# Fitting a minibinder to a PilZ domain surface

The site on this PilZ domain-containing protein from Myxococcia posed a mixed chemical problem. Arginines and a lysine surrounded a small nonpolar loop and a strand with exposed backbone. A partner had to accommodate positive charge, cover hydrophobic surface and satisfy backbone hydrogen bonds, all within a short distance. Every structure and binding outcome described here was computed, and none was measured.

The target sequence: MVKLRLDSGEEAEARNFDGVVLTVSSPRAFAPGAPIHFSTTADGDTRNFEGRTIGSKRVDAAHFEVRLRLVNLRRADRELLAGRLGN

The starting minibinder, of 90 residues: QFFREFSEKEEKLLSRLHKKHLKPFGKEAVAVAESGSASAKKSFLKKLKKRLSKFPSKKDVKLLIKQYYYMFGEDPELEKIFKKLAKRFQ

Predicted structure:
């Protein structure tokens, strides 16, 4: 489980990462094709990410499953996500 | 399985299409999805159908329909609208 902070200040949760596509449980939906920015904290440091939203699907009253493709992902950040999400 | 049907090239194209041609529709789609309102979804899909009918490229419309199908799911009215739009280019 990896906690994310959206640009809105809301928390989201990374659920899966296959090396390219990140799946996120989010309290809000994102427009198809829209850029999405978020951060996570690792060892006291804030790490920033950018992606392109593939789509958002409501999965219950409070959550959307948001698929996004990460862009300009640095190797260290890819390894961080892969390590924390069990891949 | 559905999550892996867009290539990186296709995702970049979809992003460009939304930015250049569908910016107000992307924002409205979010509001509709967050509301959970069936009547708002129906109204939005009618507007989307009209906007997509103006696109000259069958390929672009097909990709957009596939993306919005992911967002709104299997709904008989949604499927009917997307099927009719896809037929326009045959």
């Amino acid at each position: 489980m990896v906690k994310l902070r959206l640009d809105s200040g809301e928390e989201a949760e990374a659920r899966n990462f296959d090396g390219v596509v990140l799946t996120v449980s989010s309290p809000r939906a994102f427009a198809p094709g829209a850029p999405i920015h978020f951060s996570t904290t690792a060892d006291g440091d804030t790490r920033n990410f950018e992606g392109r939203t593939i789509g958002s699907k409501r999965v219950d009253a409070a959550h959307f499953e948001v698929r996004l493709r990460l862009v300009n992902l640095r190797r260290a950040d890819r390894e961080l996500l892969a390590g924390r999400l069990g891949n | 399985q559905f999550f892996r049907e867009f290539s990186e090239k296709e995702e970049k194209l979809l992003s460009r299409l939304h930015k250049k041609h569908l910016k107000p529709f992307g924002k409205e789609a979010v509001a509709v999805a967050e509301s959970g309102s069936a009547s708002a979804k129906k109204s939005f899909l009618k507007k989307l159908k009209k906007r997509l009918s103006k696109f000259p490229s069958k390929k672009d419309v097909k990709l957009l329909i596939k993306q919005y199908y992911y967002m709104f799911g299997e709904d008989p009215e949604l499927e009917k609208i997307f099927k009719k739009l896809a037929k326009r280019f045959q």

In the starting model, binder helix 1 ran along the target loop from R28 to P32, while helix 3 lay against P32 and the target strand from I54 to K57. Each mutant was made from the best design so far, called the reference, and compared with it.

## Helix 1 and the scaffold

The first substitution was A33→Y, at a binder alanine whose backbone hydrogen-bonded to target R58. Predicted binding was impaired, and the starting design remained the reference. The mutant could not be placed on the target with confidence. Since the original bond needed no side chain, a large ring may have added only crowding.

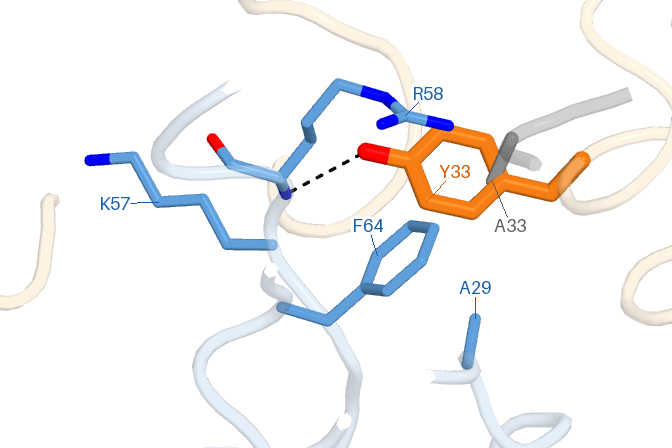
Binder A33→Y near target A29, K57, R58 and F64, with the old side chain in gray, the new one in orange and target residues in blue. The close-ups each come from a single predicted structure, whose polar contacts are dashed; some don't hold up in repeat predictions, and the text doesn't count them.

S15→T/V30→W changed a serine that hydrogen-bonded to the backbone of target G33 and a valine that rested on target A29, F30 and A31. The reference was predicted to remain the better binder and was kept. No reliable pose emerged. Tryptophan may have been too large for the valine's place, although the threonine could also have contributed.

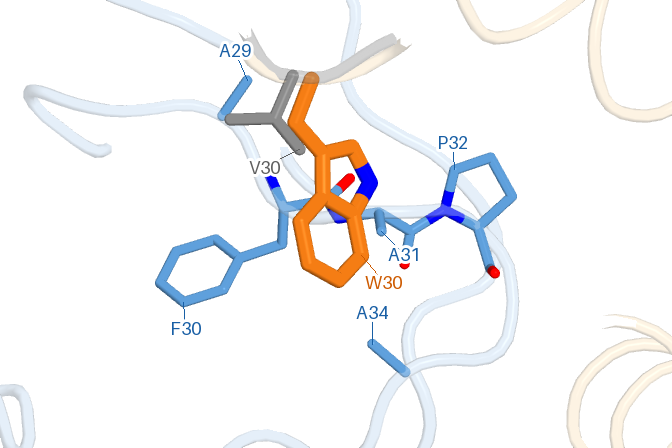
Binder V30→W, laid onto the earlier design's pose, beside target A29, F30, A31 and P32.

A86→I altered a helix 4 position with no consistent target contact. It appeared to leave predicted affinity higher, and this mutant became the reference. The isoleucine made no lasting contact either, so the interface did not explain the gain. Better packing within the binder was one possibility.

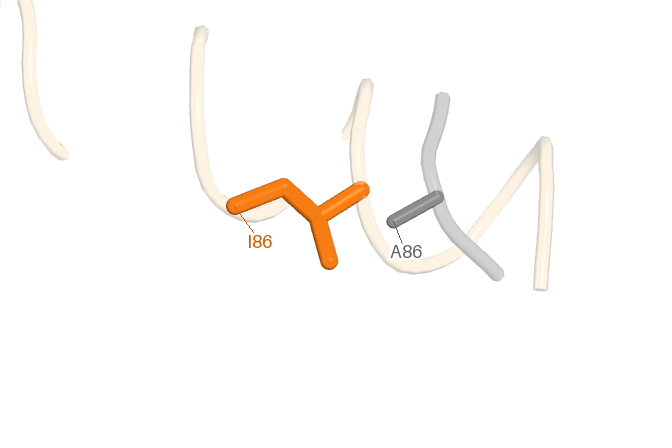
Binder A86→I, with the old binder laid onto the new pose and no target residue near enough to draw.

## The charged edges of the site

E5→A/E34→V removed two binder glutamates. E5 sat near the like charge of target D18, while E34 hydrogen-bonded to the backbone of target A29, bonded through its own backbone to R58 and lay against F64. The computed verdict was a large loss, and both glutamates stayed. No dependable complex was found. Relieving repulsion at E5 seemed unlikely to hurt, so suspicion fell on valine, which lacks glutamate's reach and polar tip.

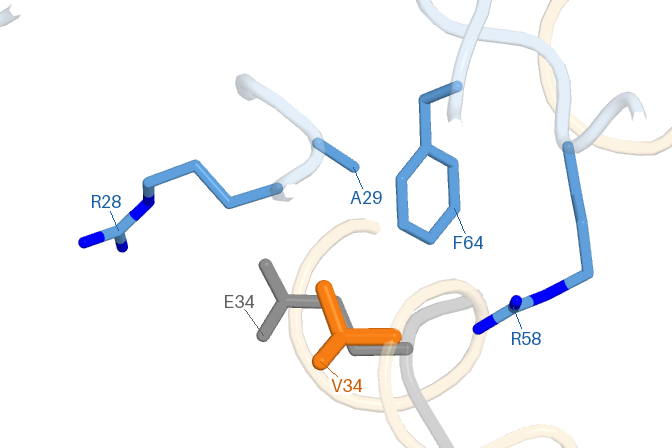
Binder E34→V, laid onto the earlier design's pose, with target R28, A29, R58 and F64.

S15→E replaced a serine that, in this reference, only grazed target G33 and R52. The mutant was modelled as an equivalent binder and was not carried forward. The glutamate did form a salt bridge with target R52. Exposed ion pairs often repay little more than the cost of shedding water, which may have been the case here.

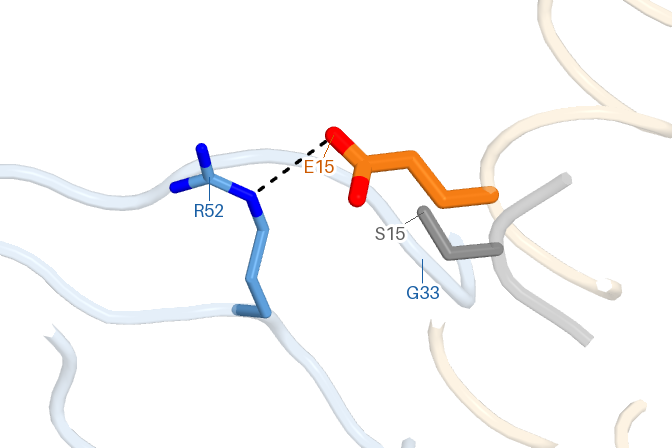
Binder S15→E beside target G33 and R52.

E11→M/G26→K changed a glutamate that lay against target I54 and R69, forming a salt bridge with the latter, and a glycine that brushed target A31. Modelled binding was impaired, so the reference stood. The mutant's placement was uncertain. Removing an acid and adding a base both made the binder more positive, which probably suited this arginine-rich surface poorly.

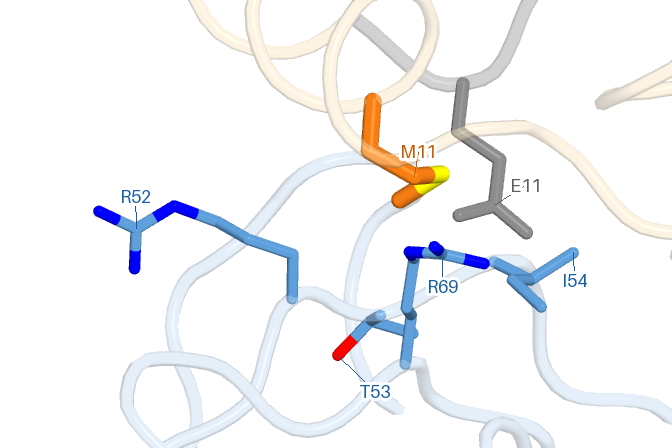
Binder E11→M with target R52, T53, I54 and R69.

## The nonpolar loop and the neighboring strand

V30→I/E74→V enlarged the valine on target A29, F30 and A31, and replaced a binder loop glutamate paired with target K57. The reference was expected to bind better than this mutant and was retained. No trustworthy pose was obtained. Either the missing salt bridge or an extra methyl group in a snug space could have been responsible.

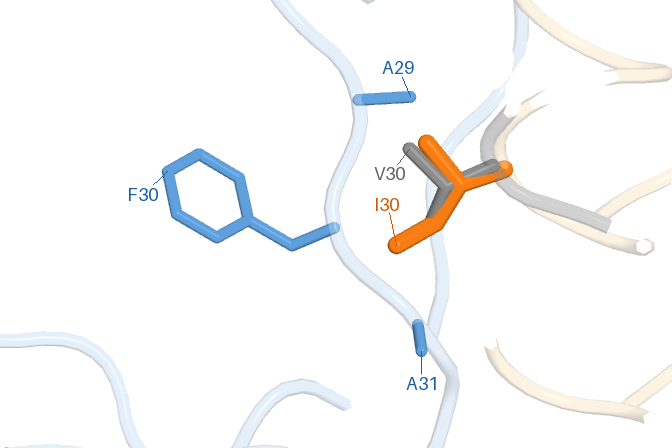
Binder V30→I against target A29, F30 and A31.

Q67→L/M71→N changed two helix 3 residues that both touched target P32, with M71 also reaching target S56. The pair seemed to leave predicted affinity far lower and was dropped. The model gave no clear binding arrangement. A short, polar asparagine plausibly covered the proline less well than methionine had, but its effect could not be separated from that of the leucine.

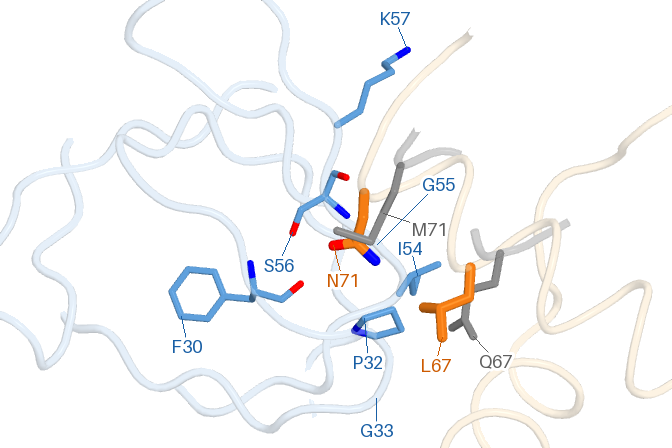
Binder Q67→L/M71→N, laid onto the earlier design's pose, near target P32, I54, G55 and S56.

G26→S/Y70→A altered the glycine beside target A31 and a tyrosine that spread over target G55, S56, K57 and R67 while hydrogen-bonding to the side chain and backbone of E65. The predicted verdict was a loss, leaving the reference unchanged. No convincing pose was found. Alanine probably left the strand poorly covered, though serine might also have crowded the target loop.

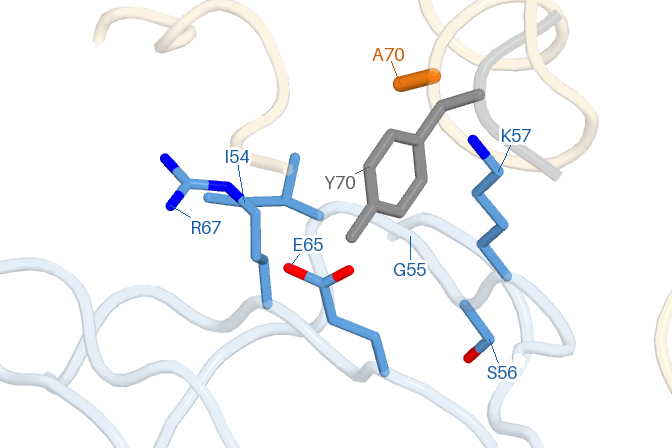
Binder Y70→A with target G55, S56, K57, E65 and R67.

A29→L/Y70→H changed the same tyrosine along with binder A29, a helix 1 residue without a persistent target contact. Set against the reference, the mutant was a stronger predicted binder and took its place. L29 lightly touched target P32, while H70 lay against target K57 and made a backbone-to-backbone hydrogen bond with R58.

The whole pose shifted. Binder E11 exchanged target R69 for R67 as its salt-bridge partner, and binder A33 met target F64. Meanwhile, binder E74 lost target K57, and binder K19 approached the like charge of target R52. The gain may have come from this reseating, and neither substitution could be credited alone.

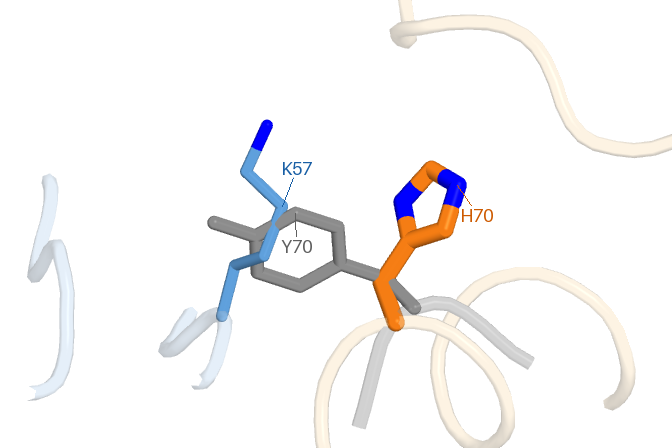
Binder Y70→H beside target K57, with the old binder laid onto the new pose.

## The flanking arginines and a binder loop

E34→M/Q67→S replaced the glutamine on target P32 and the glutamate that now formed a salt bridge with target R28, in addition to its contacts with A29, R58 and F64. Predicted binding was severely impaired, and neither substitution was kept. The complex could not be modelled reliably. Methionine offered length without charge or a strong hydrogen-bond acceptor, which hinted that the carboxylate mattered, although shortening binder Q67 may also have cost contact.

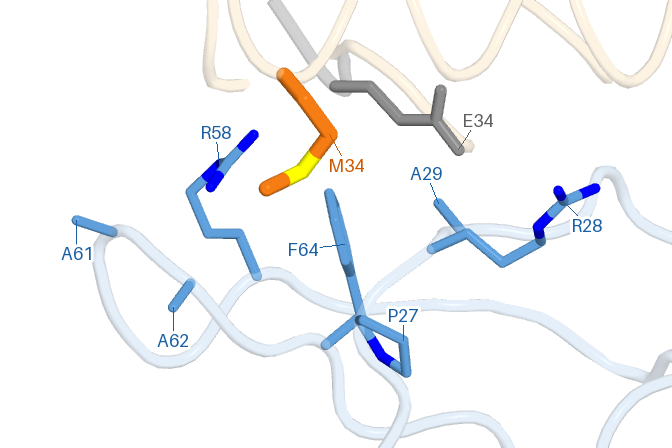
Binder E34→M among target R28, A29, R58 and F64.

S15→E/L48→I changed a serine that now skimmed target G33, T53, I54 and R69, and a helix 2 leucine with no regular target contact. The mutant was predicted to outperform the reference and replaced it. E15 lay against target G33 and formed a salt bridge with R69, and binder K19 no longer sat close to target R52. Binder I48 stayed out of the interface.

The same glutamate had been neutral earlier, when it paired with target R52. Perhaps it helped now because the shifted pose had freed target R69 from binder E11, but an internal effect of I48 remained possible.

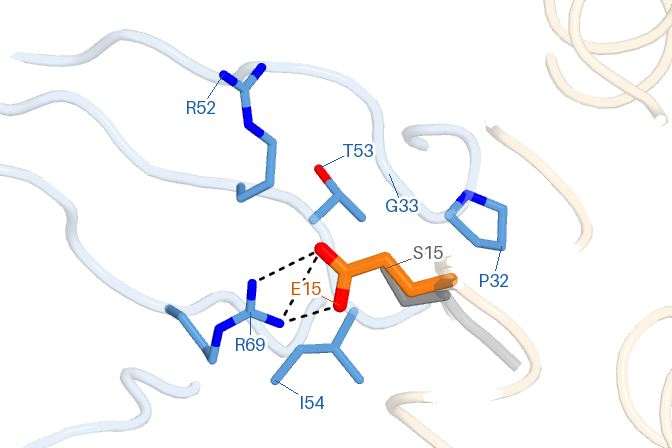
Binder S15→E with target G33, R52, T53, I54 and R69.

P56→A removed a binder loop proline that had no sustained contact with the target. It seemed to leave computed affinity where it was, and the proline stayed. Alanine gained no contact, suggesting that this loop tolerated some extra flexibility.

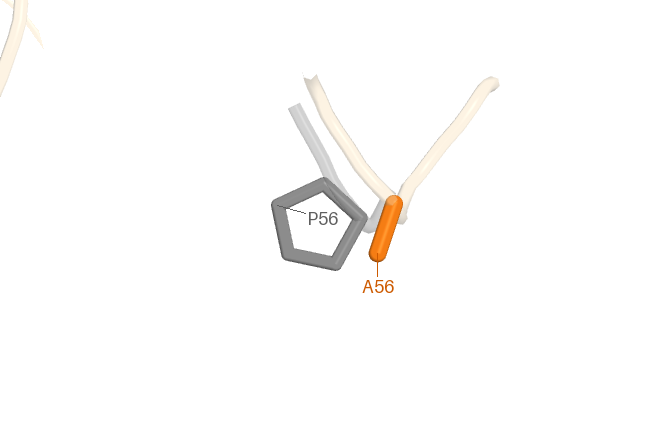
Binder P56→A, with no target residue close enough to be shown.

## Helix 3 and the N-terminal loop

H70→Y/M71→Y changed the histidine that met target K57 and R58 and the methionine that rested on target S56. The computed verdict was a gain, and the mutant became the reference. Y70 kept the histidine's contacts. Y71 covered target P32, G55 and S56 and hydrogen-bonded to the backbones of F30 and S56. Near the binder's N terminus, F2 gained contact with target R15 and E5 with target K57, although R4 came near the like charge of target R67.

The contacts pointed to Y71 as the likelier contributor, since its ring could cover nonpolar surface while its hydroxyl engaged backbone groups. It was never tested alone, however.

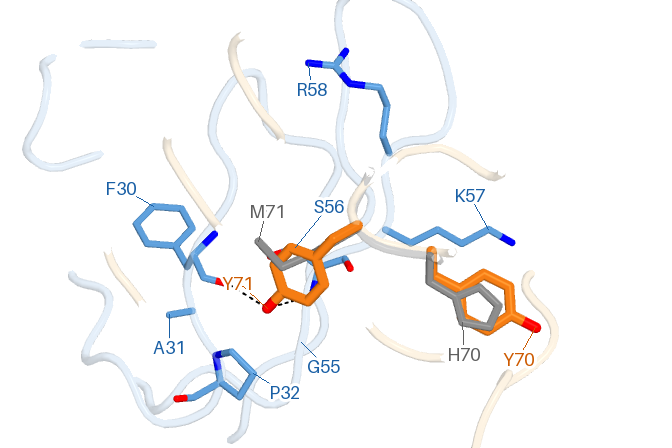
Binder H70→Y/M71→Y against target F30, P32, G55, S56, K57 and R58.

F2→L/E34→A shortened the phenylalanine on target R15 and E65 and the glutamate that engaged target R28, A29, R58 and F64. The mutant was a far weaker predicted binder than the reference and was discarded. L2 held no stable contact, and A34 only brushed target R58 and F64, without the glutamate's salt bridge or hydrogen bonds. Binder Y71 gained contact with target A29, while binder E5 no longer lay against target K57. Losing the E34 network was the likeliest cause, possibly compounded by the change at F2.

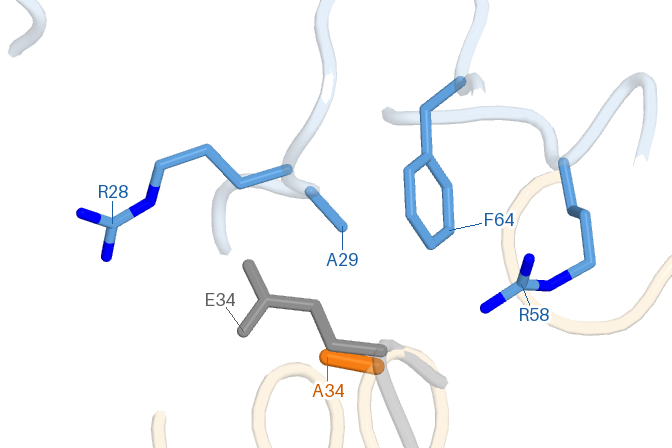
Binder E34→A near target R28, A29, R58 and F64.

Y71→A/E74→M removed the tyrosine bridging the target's loop and strand, together with a glutamate that was again paired with target K57. Modelled binding was greatly impaired, and the reference was kept. No well-defined pose remained. Alanine could supply neither the ring nor the hydroxyl, and methionine could not form the ion pair, so both probably contributed.

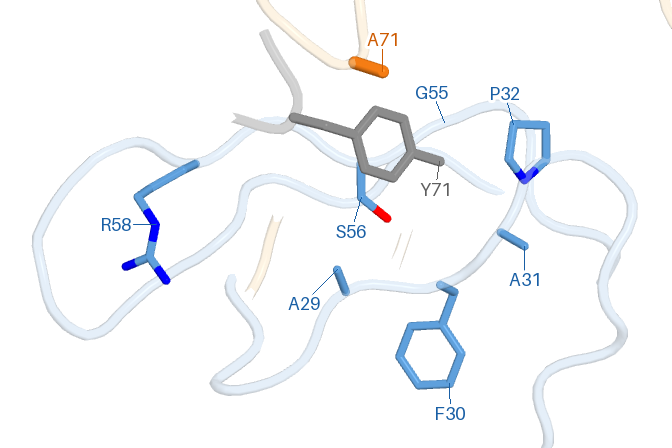
Binder Y71→A with target F30, P32, G55 and S56.

E5→Y/L29→Q replaced a glutamate that formed a salt bridge with target K57 and a leucine at the edge of target P32. The pair appeared to leave predicted affinity much lower and was not adopted. The mutant's position on the target was unresolved. Lost charge pairing was one plausible cause, and another was that the leucine had supported the binder's own packing in a way glutamine could not.

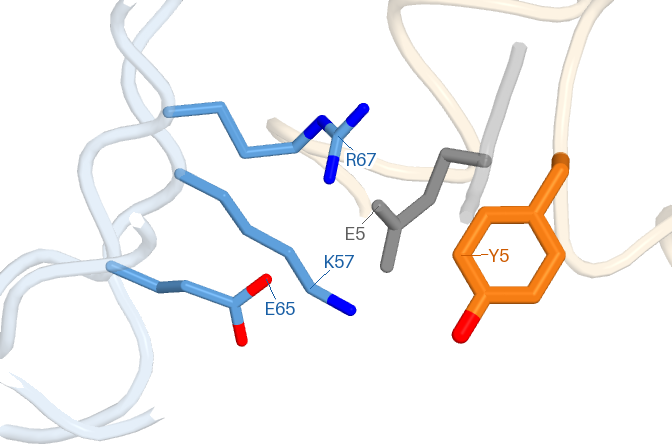
Binder E5→Y, laid onto the earlier design's pose, near target K57, E65 and R67.

## The whole interface

The best design overall was the reference established by H70→Y/M71→Y. It differed from the start by S15→E/A29→L/L48→I/M71→Y/A86→I, with position 70 back at tyrosine. It was predicted to bind far better than the starting design, and its interface was modelled with confidence.

The final sequence: QFFREFSEKEEKLLERLHKKHLKPFGKELVAVAESGSASAKKSFLKKIKKRLSKFPSKKDVKLLIKQYYYYFGEDPELEKIFKKLIKRFQ

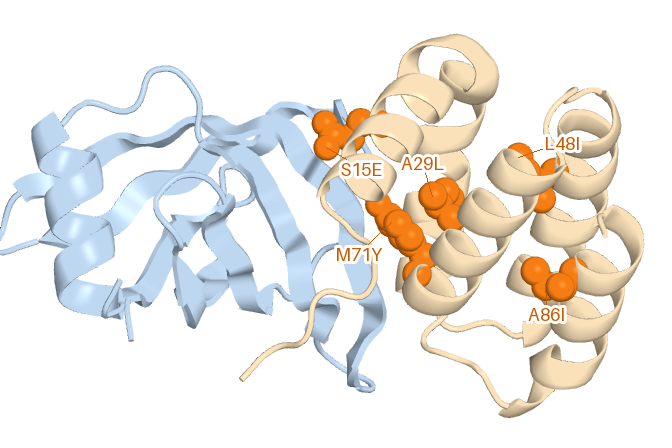
The final complex, with the target in pale blue, the binder in pale orange and side chains that differ from the start as orange spheres.

The predictions favored a binder that met the target's positive charges with well-placed acids. Binder E5 and E74 paired with target K57, E11 with target R67, E15 with target R69 and E34 with target R28. The case for E34 was strongest, because every mutant lacking it fared far worse, though each carried a second substitution.

At the center, the predictions favored a compact valine at binder position 30, a small alanine at 33 and a tyrosine at 71 able to link the target's loop and strand. Binder H18 also lay against target P32 but was never varied. Histidine and tyrosine both appeared at position 70 in improved designs, as did leucine at 29 and, away from the interface, isoleucine at 48 and 86.

The models argued against extra bulk at binder positions 30 and 33, short side chains at 70 and 71, and neutral replacements for the paired glutamates. Most of these warnings came from double substitutions, so they applied more firmly to the overall pattern than to any single position.